Client: The target is a bacterial DUF1844 domain-containing protein, possibly just one domain of it. Where does my 67-residue minibinder sit on it?

Target sequence: MPEVTFPAFIMSLNTSVLYHLGEIGDPATGRREPDFDLARHAIDTLVLLEQKTRGNLDKDEEELLKNIIYDVKLRFVTAVKR

Starting binder: MSEIAQLLELLSINERILSSMYRKAVEQEGEDSSEAKNLKKFIDFTLADMEEIKQELAREEAEEENQ

Structure prediction before any mutation:
Amino acid sequence: MPEVTFPAFIMSLNTSVLYHLGEIGDPATGRREPDFDLARHAIDTLVLLEQKTRGNLDKDEEELLKNIIYDVKLRFVTAVKR
Amino acid sequence: MSEIAQLLELLSINERILSSMYRKAVEQEGEDSSEAKNLKKFIDFTLADMEEIKQELAREEAEEENQ
């Protein structure tokens, strides 16, 4: 049973965004099923997390979270324009 | 820098951060610890994602040269 850690939580949200953008497929079937509302919801969750943890993260945690948020926002904008 | 190249750079930074976290976890708890194993999975996921993005960038550059 994997431990709940901050990097694990961030990466699970990151994976959720990529899945809902259609960037990765279902692990069982490989099919890509985009749902941009759910992708946006996962992005908003990451943004909320950053706001609520500000000042409480070590340097690696802060950089990881900020870079992931920027990454998924860029992917979202690109995916919506297709 | 294209959006695809920018994504690759962001993923490279994330891989370096995750690798730093991994090395610390191995030193503190050992490579068989739950945290080290999870970080290894995140690194592997990131590397696979980077590889897909590299292939996308190569396709984009090849198409531009043919136009």
């Amino acid at each position: 049973m994997p431990e709940v850690t901050f990097p694990a939580f961030i990466m699970s949200l990151n994976t959720s965004v990529l899945y809902h953008l259609g960037e990765i497929g279902d692990p069982a079937t490989g099919r890509r099923e985009p749902d941009f509302d759910l992708a946006r919801h996962a992005i908003d969750t990451l943004v909320l997390l950053e706001q609520k943890t500000r000042g409480n993260l070590d340097k690696d945690e802060e950089e990881l979270l900020k870079n992931i948020i920027y990454d998924v926002k860029l992917r979202f904008v690109t995916a919506v324009k297709r | 820098m294209s959006e695809i190249a920018q994504l690759l750079e962001l993923l490279s930074i994330n891989e370096r951060i995750l690798s730093s976290m991994y090395r610390k976890a191995v030193e503190q708890e050992g490579e068989d610890s739950s945290e080290a194993k999870n970080l290894k999975k995140f690194i592997d996921f990131t590397l696979a994602d980077m590889e897909e993005i590299k292939q996308e960038l190569a396709r984009e550059e090849a198409e531009e040269e043919n136009q």

Consultant: The site is mostly helical. Binder helix 1 runs along the target from Asp60 to Arg75, while helix 2 lies against target Ala8, Met11 and Leu18. All structures here are predicted, and the outcomes are computed from their interfaces, not measured. Each round is compared with the parent sequence, meaning the best design up to that point.

Client: What happens with phenylalanine in place of Leu11, in binder helix 1?

Consultant: It scores below the parent sequence, so leucine stays. Leu11 only grazes target Asp71 and Arg75, and the variant cannot be placed reliably on the target. The ring may be too bulky for that space.

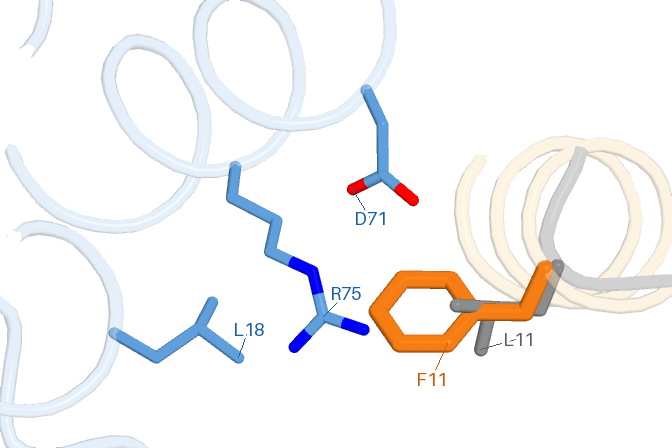
Phenylalanine in place of binder Leu11, overlaid on the parent pose, with the old side chain gray, the new one orange, and target Leu18, Asp71 and Arg75 blue. Only one of the repeated predictions is pictured each time, with dashes for its possible hydrogen bonds; the description keeps to bonds found in a majority of the models.

Client: And threonine in place of Ile17, on the same helix?

Consultant: That scores above the parent sequence and is carried forward. Isoleucine rests against target Asp60, Glu63 and Leu64; threonine keeps Asp60 and Leu64. A smaller, partly polar side chain plausibly suits this acidic border. Elsewhere, binder Glu3 gains a salt bridge to target Lys81, and binder Gln6 loses its packing against target Leu74, so the cause may not be purely local.

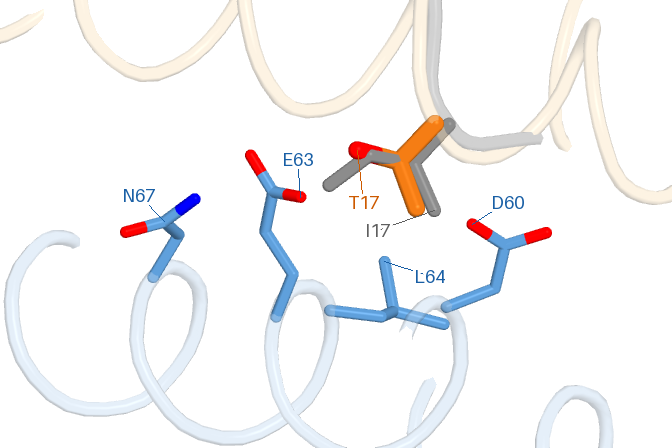
Threonine in place of binder Ile17, beside target Asp60, Glu63, Leu64 and Asn67.

Client: How does threonine in place of Phe45 fare, in helix 2?

Consultant: It falls below the parent sequence and is dropped. The phenylalanine lies against target Leu18, and without it the binder's placement becomes uncertain. Threonine is probably too short and polar to cover that hydrophobic surface.

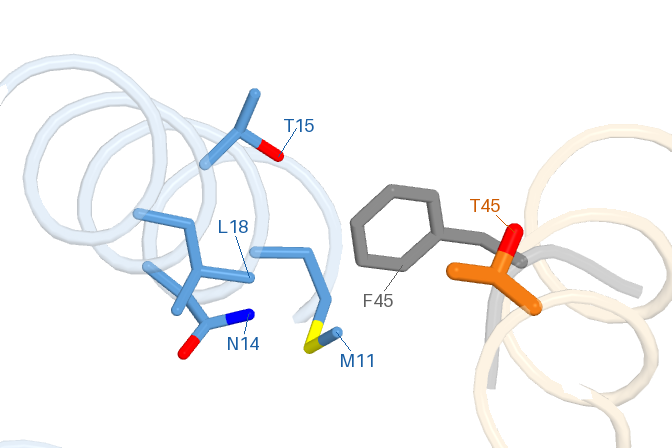
Threonine in place of binder Phe45, near target Met11, Asn14, Thr15 and Leu18.

Client: What about proline in place of Leu7, together with isoleucine in place of Phe45?

Consultant: The pair scores far below the parent sequence. Binder Leu7 normally touches target Leu74 and Arg75, and Phe45 covers target Leu18; the variant has no dependable pose. Proline lacks the backbone amide hydrogen a helix uses and may distort helix 1, but this round cannot separate the two substitutions.

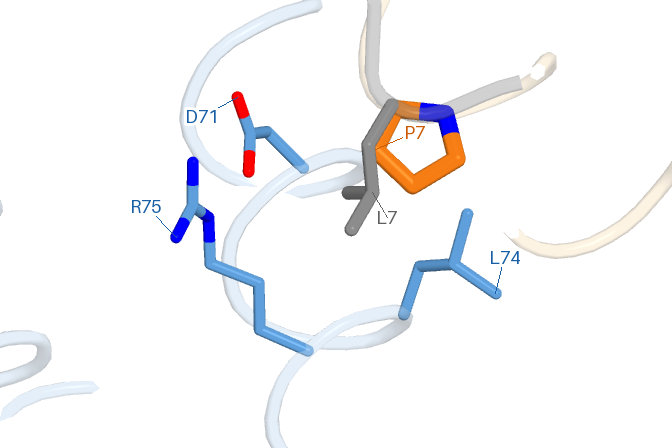
Proline in place of binder Leu7, overlaid on the parent pose by target Asp71, Leu74 and Arg75.

Client: Next is isoleucine in place of Leu10, leucine in place of Met21 and glutamine in place of Asp49.

Consultant: This combination lands far below the parent sequence, which stands. In the parent, Leu10 meets target Tyr70 and Asp71, Met21 nestles among target Pro7, Asp60, Glu61 and Leu64, and Asp49 pairs with target Arg75. No trustworthy arrangement emerges for the variant. Altered branching could spoil the packing, and glutamine removes a charge, but no single culprit is identifiable.

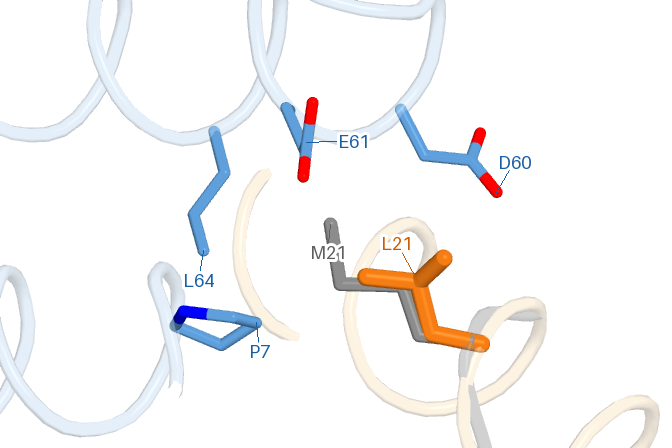
Leucine in place of binder Met21, overlaid on the parent pose among target Pro7, Asp60, Glu61 and Leu64.

Client: What does isoleucine in place of Asn14 do, in binder helix 1?

Consultant: It scores far above the parent sequence and takes over that role. Asparagine contacts target Ile68; isoleucine packs against both Ile68 and Asn67. Burying an amide without hydrogen-bond partners is costly, so a hydrocarbon side chain is likely the better neighbour for the target's isoleucine.

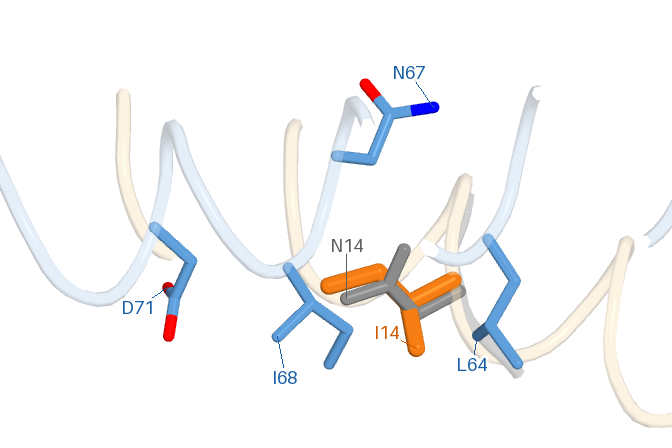
Isoleucine in place of binder Asn14, facing target Leu64, Asn67, Ile68 and Asp71.

Client: And arginine in place of Ser20, further along that helix?

Consultant: The result is about level with the parent sequence, so serine remains. Its hydrogen bond to target Asp60 gives way to salt bridges with Asp60 and Glu63, and binder Thr17 gains a hydrogen bond to that glutamate. The cost of ordering and dehydrating a long charged side chain may cancel the attraction.

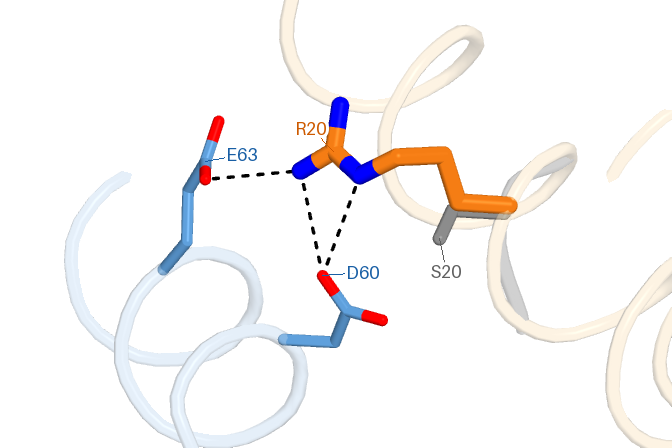
Arginine in place of binder Ser20, with target Asp60 and Glu63.

Client: How about asparagine in place of Leu10?

Consultant: It scores roughly even with the parent sequence and is not adopted. Leucine lies against target Tyr70 and Asp71. Asparagine keeps the Tyr70 contact and hydrogen-bonds to the backbone of target Asn67, a residue that binder Ile13 now packs against. This looks like an even trade of packing for polar contact.

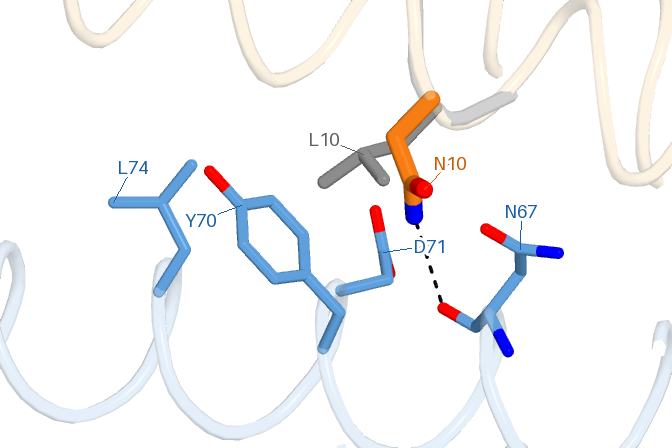
Asparagine in place of binder Leu10, near target Asn67, Tyr70, Asp71 and Leu74.

Client: Suppose the binder has alanine in place of Ile14, asparagine in place of Met21 and tryptophan in place of Asp49?

Consultant: Then it scores far below the parent sequence, and none of these is kept. The parent has Ile14 against target Asn67 and Ile68, Met21 in the patch around target Pro7 and Leu64, and Asp49 bridging to target Arg75. The variant's position is unresolved. Lost hydrophobic packing is a reasonable guess, though the bulky tryptophan could also contribute.

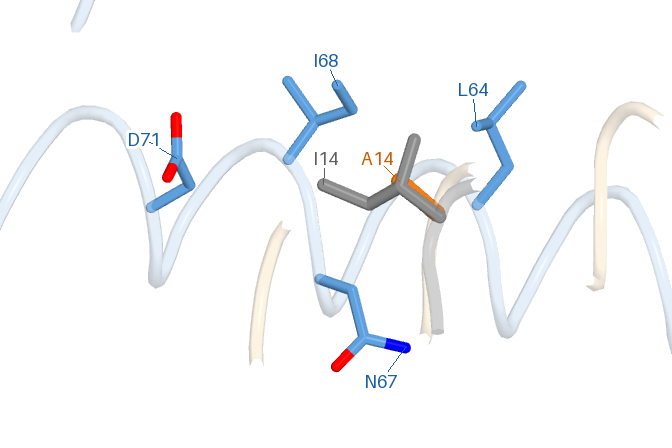
Alanine in place of binder Ile14, overlaid on the parent pose by target Leu64, Asn67, Ile68 and Asp71.

Client: What comes of aspartate in place of Ile53, in helix 2?

Consultant: That substitution scores below the parent sequence and is set aside. Isoleucine hardly reaches target Arg75, whereas aspartate forms a salt bridge with it. Meanwhile binder Glu3 loses its packing against target Leu74. That loss, or placing another acid a turn from binder Asp49, might outweigh the new pairing.

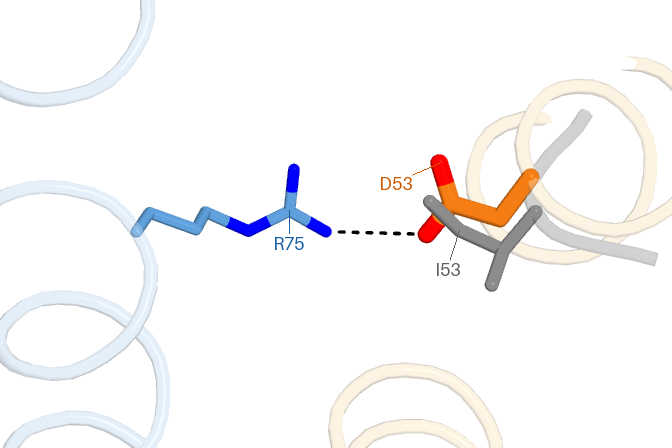
Aspartate in place of binder Ile53, next to target Arg75.

Client: And lysine in place of Ile13, arginine in place of Asp49 and threonine in place of Ile53?

Consultant: Together they score above the parent sequence, and all are carried forward. Ile13 only skims target Glu63 and Asn67, while lysine packs against Asn67. Arg49 gives up aspartate's bridge to target Arg75 and sits near that like charge, but it reaches target Leu18 and pairs with target Glu23. Position 53 stays in marginal contact with Arg75. Arginine's reach is an appealing explanation, although the gain belongs to the set.

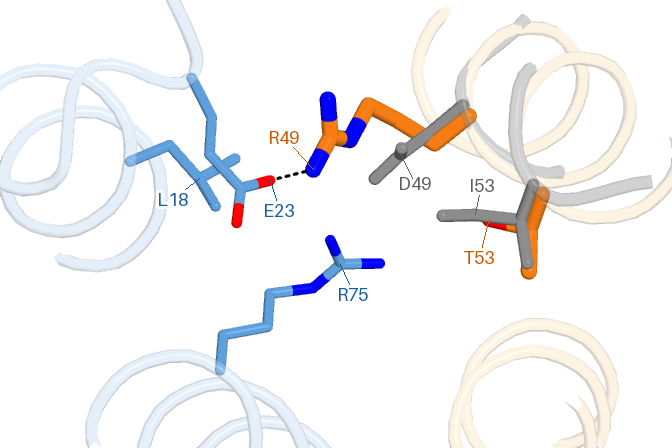
Arginine in place of binder Asp49 and threonine in place of Ile53, with target Leu18, Glu23 and Arg75.

Client: On this background, what does arginine in place of Ser20 give?

Consultant: Again it scores about the same as the parent sequence, and serine stays. A salt bridge to target Asp60 replaces the hydrogen bond, suggesting that a small polar partner already suffices there.

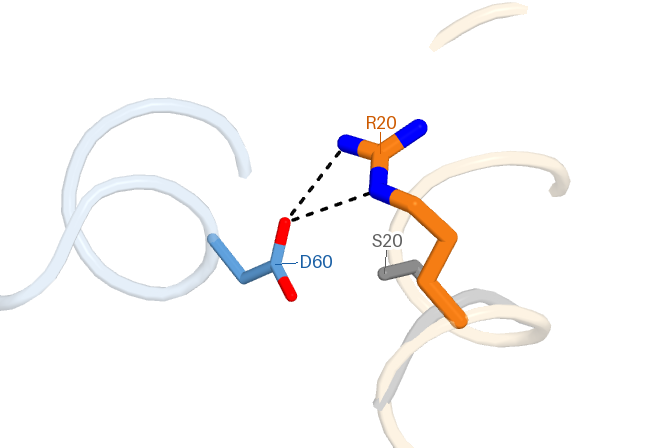
Arginine in place of binder Ser20, beside target Asp60.

Client: What about arginine in place of Leu10?

Consultant: This one comes in below the parent sequence, so leucine is retained. Arginine preserves the packing against target Tyr70 and Asp71 and adds both packing and a hydrogen bond with target Asn67. Binder Gln6 also gains a hydrogen bond to Tyr70. These contacts do not explain the decline.

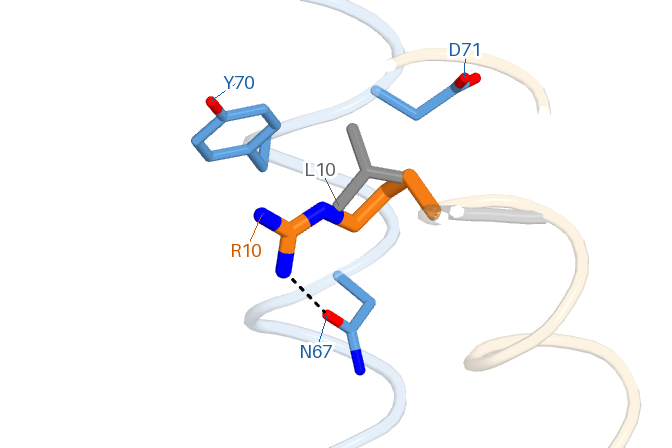
Arginine in place of binder Leu10, by target Asn67, Tyr70 and Asp71.

Client: How do lysine in place of Gln6 and glutamine in place of Asn38 perform?

Consultant: They score above the parent sequence, and both are kept. In helix 1, Gln6 scarcely meets target Leu74, whereas lysine lies along Tyr70 and Leu74. In helix 2, Asn38 just brushes target Glu3; glutamine hydrogen-bonds to that residue's backbone and to target Thr5, and packs against target Ala8. Extra length seems to close a gap at each position, but their separate contributions are unknown.

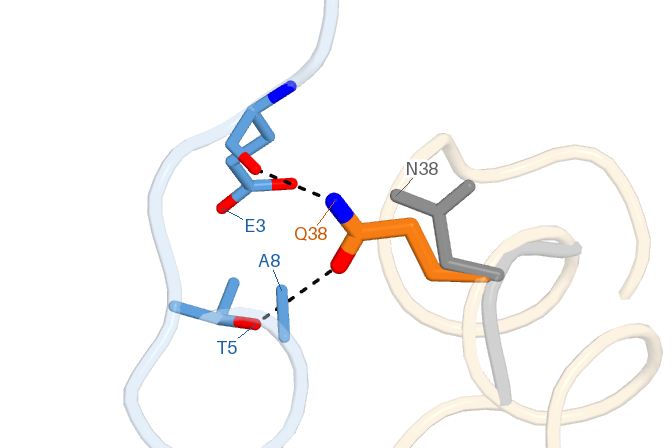
Glutamine in place of binder Asn38, with target Glu3, Thr5 and Ala8.

Client: And tyrosine in place of Leu7?

Consultant: It scores far below the parent sequence and is discarded. Leucine packs against target Asp71, Leu74 and Arg75. Tyrosine adds hydrogen bonds to Asp71 and Arg75 but leaves Leu74. Binder Lys6 also loses target Tyr70 and Leu74, and binder Glu3 loses its hydrogen bond to target Thr78. Despite new contacts from binder Leu10, Ser34 and Glu35, the larger ring appears to pry the start of helix 1 away.

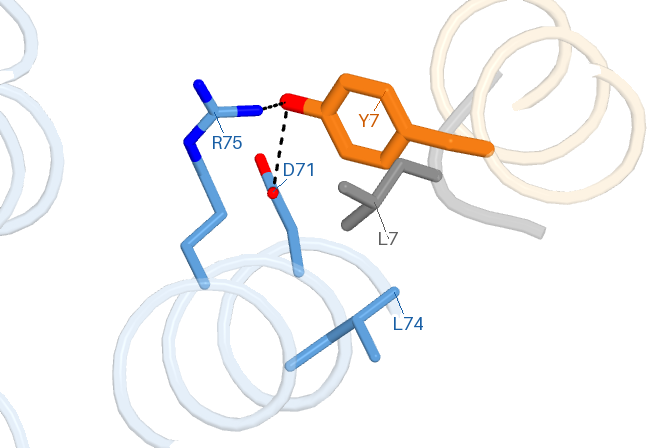
Tyrosine in place of binder Leu7, near target Asp71, Leu74 and Arg75.

Client: What of histidine in place of Leu11, with lysine in place of Arg49?

Consultant: The round ends far below the parent sequence, and neither is adopted. Histidine hydrogen-bonds to target Asp71 and Arg75, which leucine only grazes. Lysine keeps the bridge to target Glu23 and remains near Arg75, but loses target Leu18. Binder Leu10 gains contact with target Asn67. Either the lost packing or partial burial of a polar ring could be responsible.

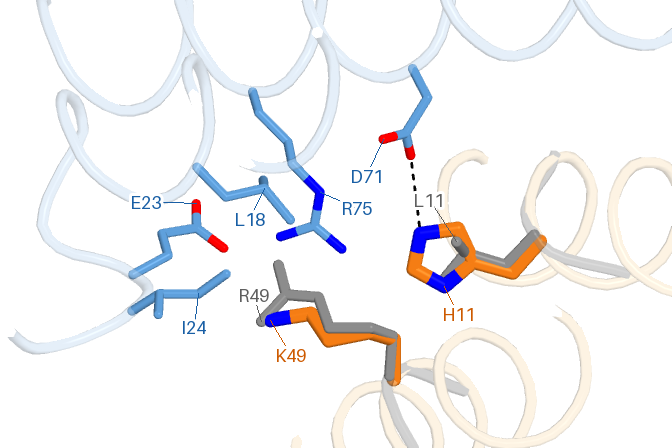
Histidine in place of binder Leu11 and lysine in place of Arg49, with target Leu18, Glu23, Ile24, Asp71 and Arg75.

Client: Which design is best overall?

Consultant: The one from round fourteen, carrying Lys6, Lys13, Ile14, Thr17, Gln38, Arg49 and Thr53. It scores far above the starting binder, and its interface is predicted with confidence.

Final binder: MSEIAKLLELLSKIERTLSSMYRKAVEQEGEDSSEAKQLKKFIDFTLARMEETKQELAREEAEEENQ

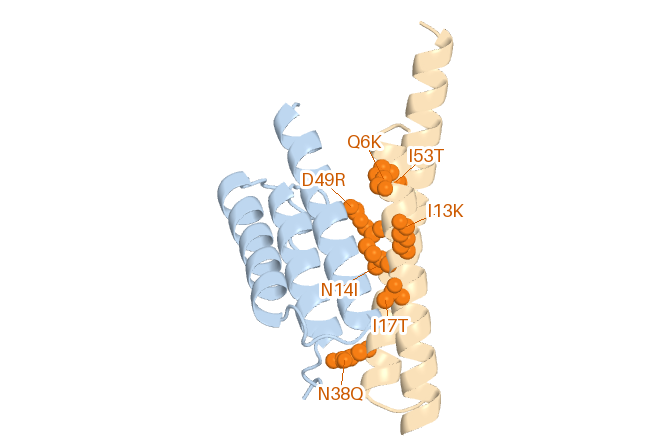
The final complex, with the target pale blue, the binder pale orange and side chains that differ from the start as orange spheres.

Client: So what does this target want from a binder?

Consultant: The predictions favor a well-fitted hydrophobic face on helix 1: Leu7 against target Leu74, Ile14 against target Ile68, and binder Leu18 and Met21 against target Leu64. Ile14 is the clearest single gain. Beside target Asp60, they favor threonine over isoleucine at 17 and accept serine or arginine at 20, while binder Lys24 supplies a salt bridge.

On helix 2, Phe42 and Phe45 cover target Met11, with Phe45 also reaching target Leu18. Long side chains that extend to the edges of the site, namely binder Lys6, Lys13, Gln38 and Arg49, are favored, though the evidence comes only from combinations.

The predictions argue against tyrosine at binder position 7, arginine at 10, phenylalanine at 11, threonine at 45 and aspartate at 53. Extra hydrogen bonds and salt bridges do not reliably improve predicted binding, especially when hydrophobic packing is lost along the way.